How does a binder grip a surface that is part grease and part charge? Our site, on S-adenosylmethionine decarboxylase from a Paracoccaceae bacterium, is mostly helical, with aromatic and aliphatic side chains lying among acids and bases. A partner has to cover the nonpolar groups without stranding the charged ones away from water.

Here is the target: MHSHILLKATLDASNPLLTNTVFGSSFLIEWIRMNGMNIIGKPVMHKFETQKDCVNKPGGISGIALLCESHVSIHTYPEIQTIYADMFSCKILDKEKNLSFIKRYEPKSMDFDLIFRN

And here is our starting nanobody: QVQLQESGGGLVQAGGSLRLTCALSERYFRFMSMGWFRQPPGKEREFVASLRGVLGEIHYTDSVKGRFTISRDNAENTLYLQMNSLKTEDTAVYYCAAQPAAVEFREDTADYWGQGTQVTVSS

Co-folded model of the target and the binder:
Amino acid sequence: MHSHILLKATLDASNPLLTNTVFGSSFLIEWIRMNGMNIIGKPVMHKFETQKDCVNKPGGISGIALLCESHVSIHTYPEIQTIYADMFSCKILDKEKNLSFIKRYEPKSMDFDLIFRN
Amino acid sequence: QVQLQESGGGLVQAGGSLRLTCALSERYFRFMSMGWFRQPPGKEREFVASLRGVLGEIHYTDSVKGRFTISRDNAENTLYLQMNSLKTEDTAVYYCAAQPAAVEFREDTADYWGQGTQVTVSS
Repeated sequence: MHSHILLKATLDASNPLLTNTVFGSSFLIEWIRMNGMNIIGKPVMHKFETQKDCVNKPGGISGIALLCESHVSIHTYPEIQTIYADMFSCKILDKEKNLSFIKRYEPKSMDFDLIFRN
Repeated sequence: QVQLQESGGGLVQAGGSLRLTCALSERYFRFMSMGWFRQPPGKEREFVASLRGVLGEIHYTDSVKGRFTISRDNAENTLYLQMNSLKTEDTAVYYCAAQPAAVEFREDTADYWGQGTQVTVSS
């Protein structure tokens, strides 16, 4: 049985998670650690510039981290102040613990789903 | 530009207390990993205490556990180090340091440093 968290959230426009790969990397690492899991290597992060591909998220970031048989990811869209993130885990994740972690980033709104996959 | 300013140092007798303060000029202060280092006379700078990650995990070097308390006030953008039961070996210049939130917080990973505040513990 695997757990899958699906997150969409809006943040204050100046929240550094929207645009800063160091904060994005820290978000993924901390999210993994709070669930008692260990990252393999380090997150792969990318910052999108307005003059480059993926013009739909200028200034945004994307990141992914691998775990043993698992992953966690984030994609941000500063122009609409939105993040999309997911965690696919071989563990049974705790909804309230994960909600409490996300709330520390002070989302203005949040769609959070925890799905168990067989 | 991120700026850190320490204050609260001074001269104190052994067994006394001091509270160090570090003000951070960063809008998203609460997302910073922060901590304290000290440089005793004639020695290398060494780790004292930190608040790491967005969860604020607290770490202390062994020699200060039970005597020092690190804390922060997000409303005032301020980090504190409460130092109790001071010993002469606690004499040092104390530095505040910061970086964006991360689980690693070492001298070589900290991005921002204050100018230091002198703490002198007399016997």

Residues are numbered sequentially along each chain, with no antibody scheme. Every structure and every verdict on binding comes from computation, with nothing measured. Each candidate is compared with the baseline, the best design up to that point.

We begin in the nanobody's CDR2 with Arg52 to Leu, which gives a predicted gain. The arginine has no steady partner, and the leucine only grazes the target's Glu30. Nearby, the binder's Leu55 picks up packing against target Met34, and its Ala102 against Glu30, while its Ala101 loses a backbone hydrogen bond to Ser26. Removing a long, unpaired charge may let the loops settle differently. Leu52 enters the baseline.

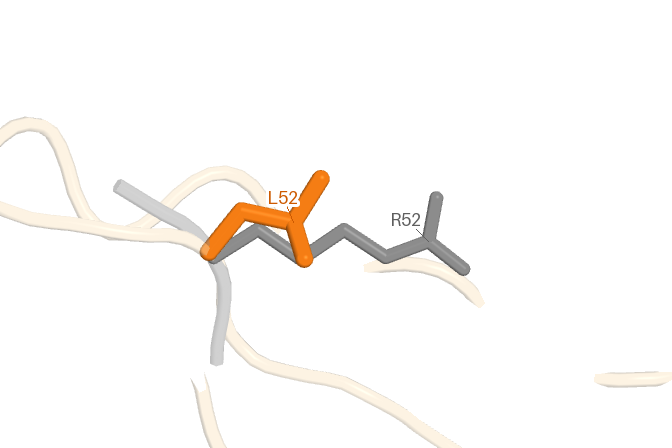
Arg52 to Leu, with the old side chain gray and the new one orange; target residues, blue in these close-ups, are too distant to appear here. The close-ups each come from a single predicted structure, whose polar contacts are dashed; the text follows the consensus of the predictions, so the two can differ.

Asp108 to Glu, in CDR3, leaves the prediction essentially unchanged. Neither acid makes lasting contact with the target, so an extra methylene has little to act on. We keep Asp108.

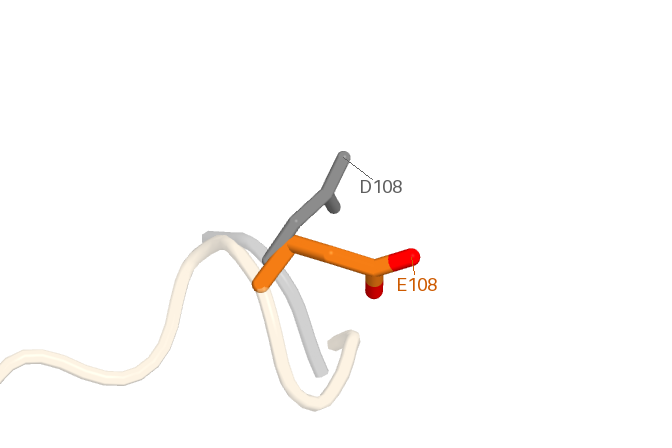
Asp108 to Glu, with no target residue near enough to draw.

Val54 to Phe, in CDR2, brings a large predicted loss. The valine rests against the target's Arg104 and Tyr105, while its backbone hydrogen-bonds to Glu30 and Arg104. With phenylalanine, no reliable pose emerges. Where the backbone sits this close to the target, a ring probably has too little room, and valine stays.

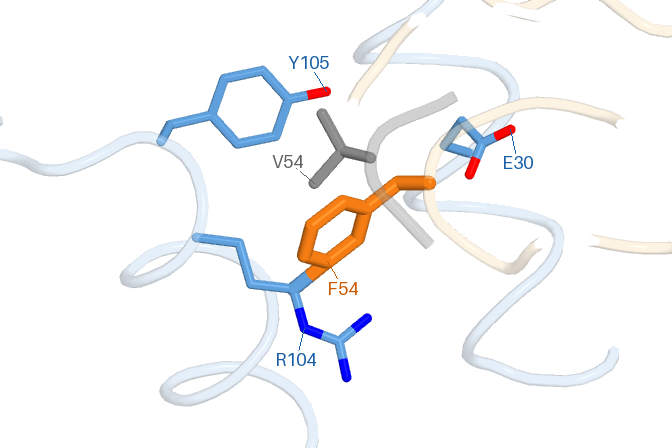
Val54 to Phe, beside target Glu30, Arg104 and Tyr105.

Next door, Leu55 to Ile is a predicted loss. Leucine lies against the target's Glu30, Met34 and Phe101, with a backbone hydrogen bond to Glu30, whereas the isoleucine candidate cannot be placed with confidence. These residues are isomers, so shape is the likely issue: isoleucine branches right beside the backbone. We retain leucine.

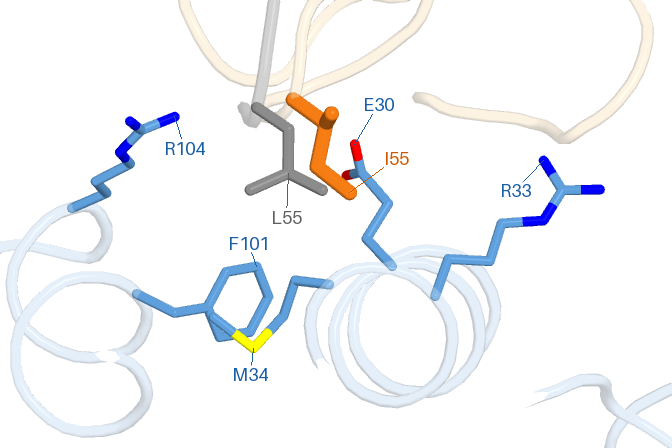
Leu55 to Ile, with target Glu30, Arg33, Met34, Phe101 and Arg104.

In CDR1, Phe31 to Arg produces a large predicted loss. The phenylalanine covers a nonpolar patch formed by the target's Pro16, Phe23 and Tyr105, and arginine leaves the binding mode uncertain. Burying a charge on that patch would presumably be costly. The baseline stands.

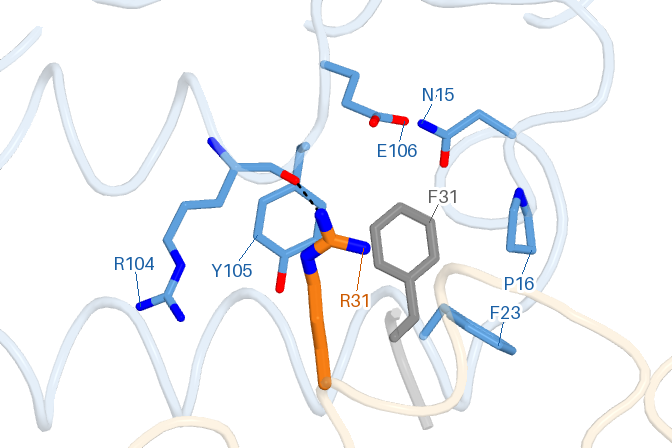
Phe31 to Arg, with target residues including Pro16, Phe23 and Tyr105.

One position earlier, Arg30 to Ser yields a large predicted gain. The arginine packs against the target's Glu106 and forms a salt bridge with it; serine merely brushes Glu106 and Arg104. So the contacts alone don't explain the result. Perhaps an exposed salt bridge repays too little for immobilizing a long side chain, especially near the positive Arg104. Ser30 is carried forward.

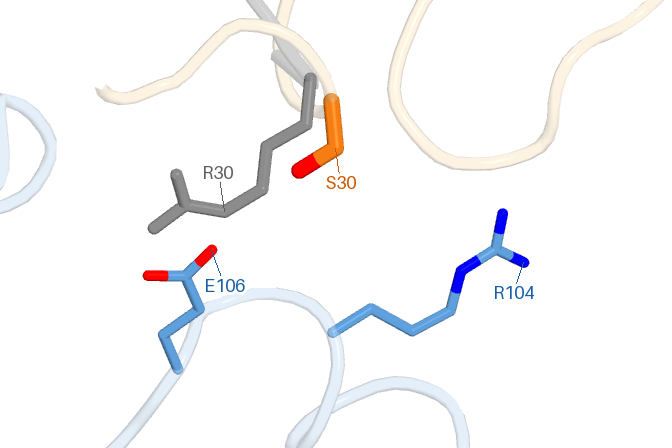
Arg30 to Ser, near target Arg104 and Glu106.

With Phe31 to Met, we get a predicted loss. In this baseline the ring touches the target's Asn15, Pro16, Phe23 and Tyr105, and methionine keeps all but Asn15. It is still nonpolar, but its flexible chain may be costlier to hold in place. Phe31 remains.

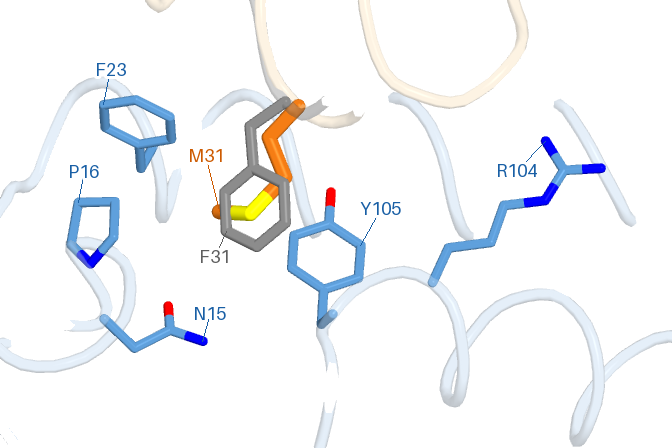
Phe31 to Met, among target Asn15, Pro16, Phe23, Arg104 and Tyr105.

Val54 to Tyr comes out as a large predicted loss. Valine's close fit against the target's Arg104 and Tyr105 gives way to a complex with no dependable pose. A hydroxyl doesn't rescue the ring, and the two aromatic substitutions together suggest a size limit. We stay with valine.

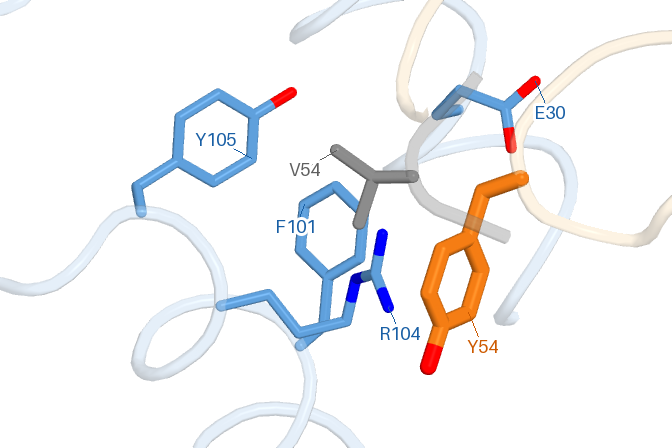
Val54 to Tyr, with target Glu30, Phe101, Arg104 and Tyr105.

For Leu55 to Arg, the result is a large predicted loss. You might imagine arginine pairing with the target's Glu30, but no convincing pose is found. Leucine's other partners, Met34 and Phe101, are hydrophobic, and the target's Arg33 and Arg104 are close by, so a positive charge seems poorly suited. The substitution is dropped.

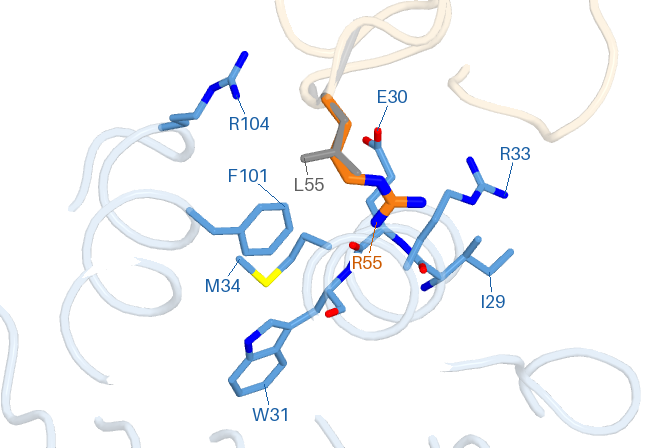
Leu55 to Arg, the variant laid onto the earlier design's pose, with target residues including Glu30, Met34 and Phe101.

Over in CDR3, Ala102 to Val delivers a predicted gain. Alanine already hydrogen-bonds through its backbone to the target's Ser26 and packs against Ser26 and Glu30. Valine preserves all of that and also reaches Ile29. Two extra methyl groups apparently cover more of the helix without disturbing the hydrogen bond. Val102 joins the baseline.

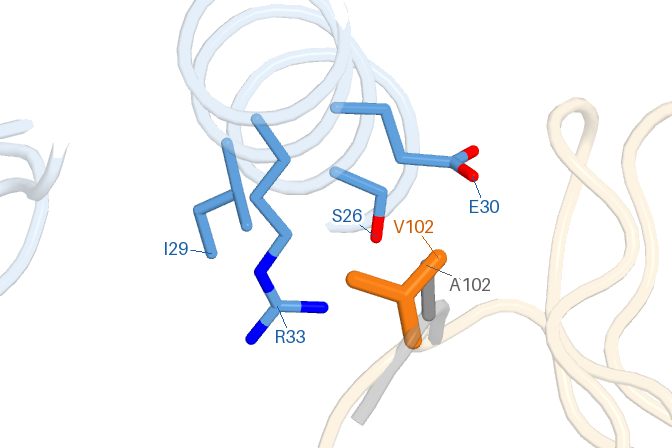
Ala102 to Val, against target Ser26, Ile29, Glu30 and Arg33.

Pro100 to Lys, in the same loop, makes no appreciable difference to the prediction. Both residues lie against the target's Val22 and Phe23, lysine presumably using its hydrocarbon stem. Meanwhile, the binder's Arg27 switches its salt bridge from target Asp12 to Glu106. We keep proline.

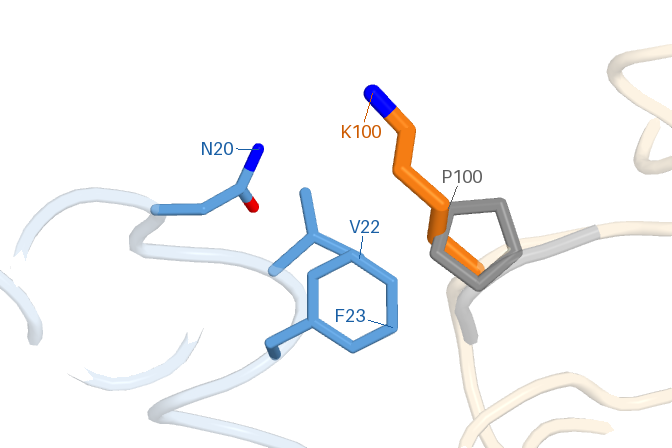
Pro100 to Lys, with target Asn20, Val22 and Phe23.

Now take Ser30 to Arg, a reversal, which registers a predicted loss. Serine's glancing contact with the target's Glu106 becomes packing and a salt bridge again. The binder's Tyr28 also gains a hydrogen bond to target Asp12, and its framework Arg72 no longer sits close to the like-charged Arg104. All of that sounds helpful, yet both comparisons at this position favor serine, for reasons the contacts don't reveal. Ser30 stays.

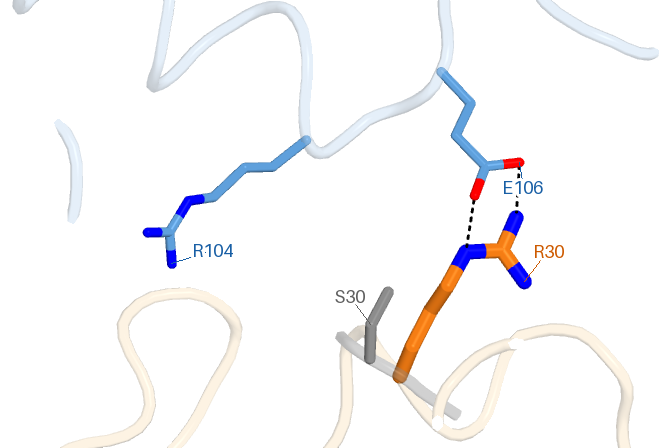
Ser30 to Arg, near target Arg104 and Glu106.

Phe31 to Leu is predicted to be about neutral. Leucine holds on to the target's Phe23 and Tyr105 but lets go of Asn15 and Pro16, and the binder's Tyr28 loses hydrogen bonds to Ser14 and the Asn15 backbone. New packing may compensate: binder Arg27 on target Asp12, Val54 on Phe101, and Leu55 on Arg33. An aromatic ring therefore seems dispensable here, though leucine's own contacts don't explain why it fares better than methionine. The baseline keeps Phe31.

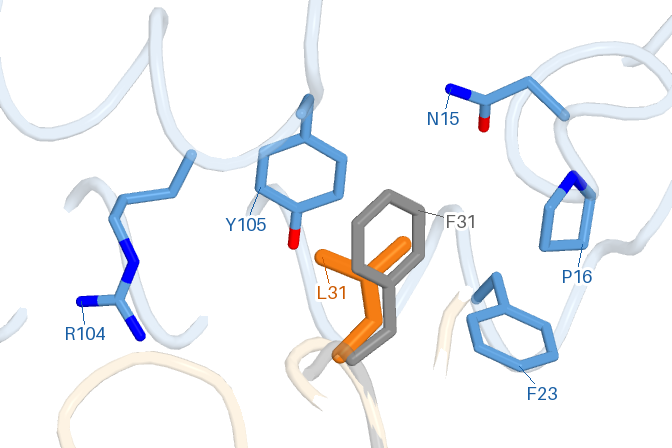
Phe31 to Leu, among target Asn15, Pro16, Phe23, Arg104 and Tyr105.

A large predicted loss follows Leu55 to Lys. The nanobody shifts, and lysine lands against the target's Glu106, giving up leucine's contacts with Glu30, Met34 and Phe101. The binder's Tyr28 leaves target Ser14 and gains packing on Asn20 and Phe23, and the salt bridge from its Arg27 to Asp12 breaks. One CDR2 substitution thus rearranges CDR1's contacts too, suggesting that leucine, which we keep, anchors the whole pose.

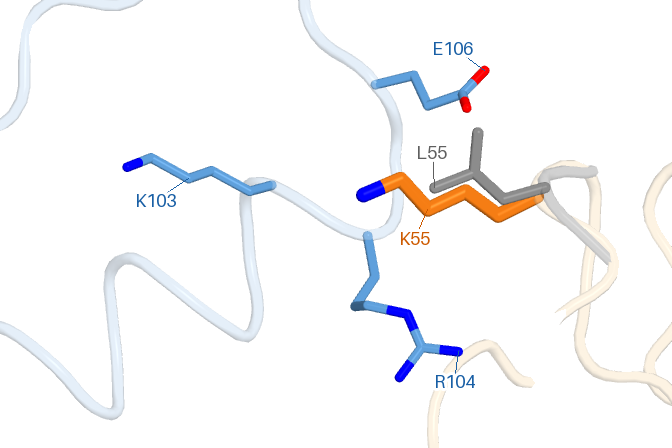
Leu55 to Lys, the old binder laid onto the new pose, with target Lys103, Arg104 and Glu106.

Leu55 to Asn gives a large predicted loss as well. Asparagine is roughly leucine's size, but polar, and it ends up just skimming the target's Arg104. Again the pose moves, costing the binder's Arg27 its salt bridge to Asp12 and its Tyr28 the hold on Ser14. Even an uncharged polar group seems a poor match for the target's Met34 and Phe101. Leucine stays.

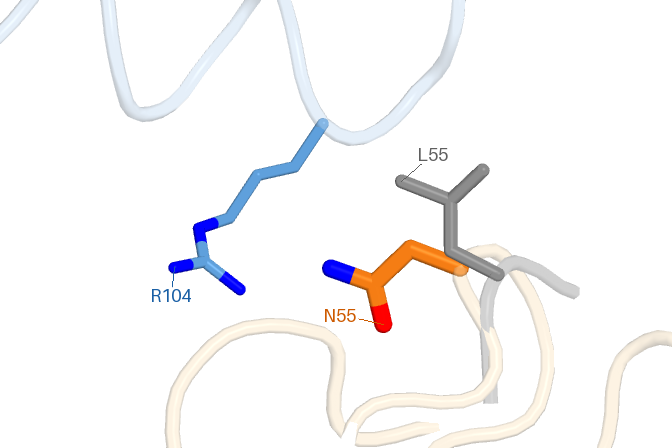
Leu55 to Asn, the old binder laid onto the new pose, with target Arg104.

The best design, then, combines Arg52 to Leu, Arg30 to Ser and Ala102 to Val. It shows a large predicted gain over the start, with a confidently modelled interface.

Its sequence is: QVQLQESGGGLVQAGGSLRLTCALSERYFSFMSMGWFRQPPGKEREFVASLLGVLGEIHYTDSVKGRFTISRDNAENTLYLQMNSLKTEDTAVYYCAAQPAVVEFREDTADYWGQGTQVTVSS

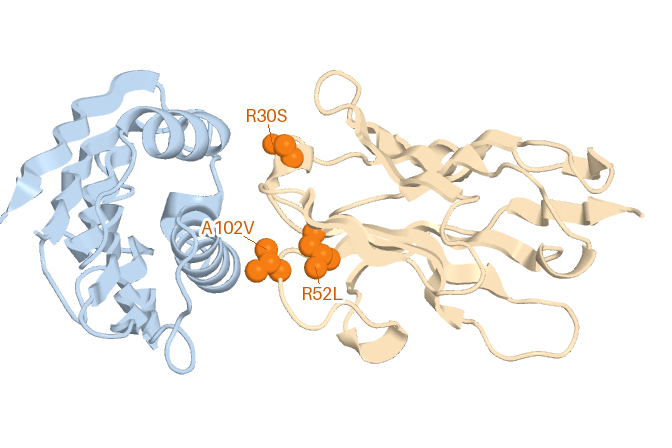
The whole final complex, with the target pale blue, the binder pale orange and the side chains that differ from the start as orange spheres.

So what does this target want? The predictions favor a nonpolar core with closely matched shapes. In CDR2, that means a compact valine at 54 against the target's Arg104 and Tyr105, and leucine at 55 against Met34 and Phe101, both hydrogen-bonding through the backbone to Glu30. In CDR1, it means phenylalanine or leucine at 31, over the target's Phe23 and Tyr105. In CDR3, valine at 102 reaches the target's Ile29, while position 100 covers Val22 and Phe23 with either proline or lysine. The binder's Arg27 and Tyr28 supply polar contacts to the target's Asp12 to Asn15 stretch, though neither is varied here.

At the margins, the predictions prefer serine at 30 and leucine at 52 to arginine, even at the price of a salt bridge. They argue against aromatic rings at 54, against arginine or methionine at 31, and against positive charge, a polar amide or branching next to the backbone at 55.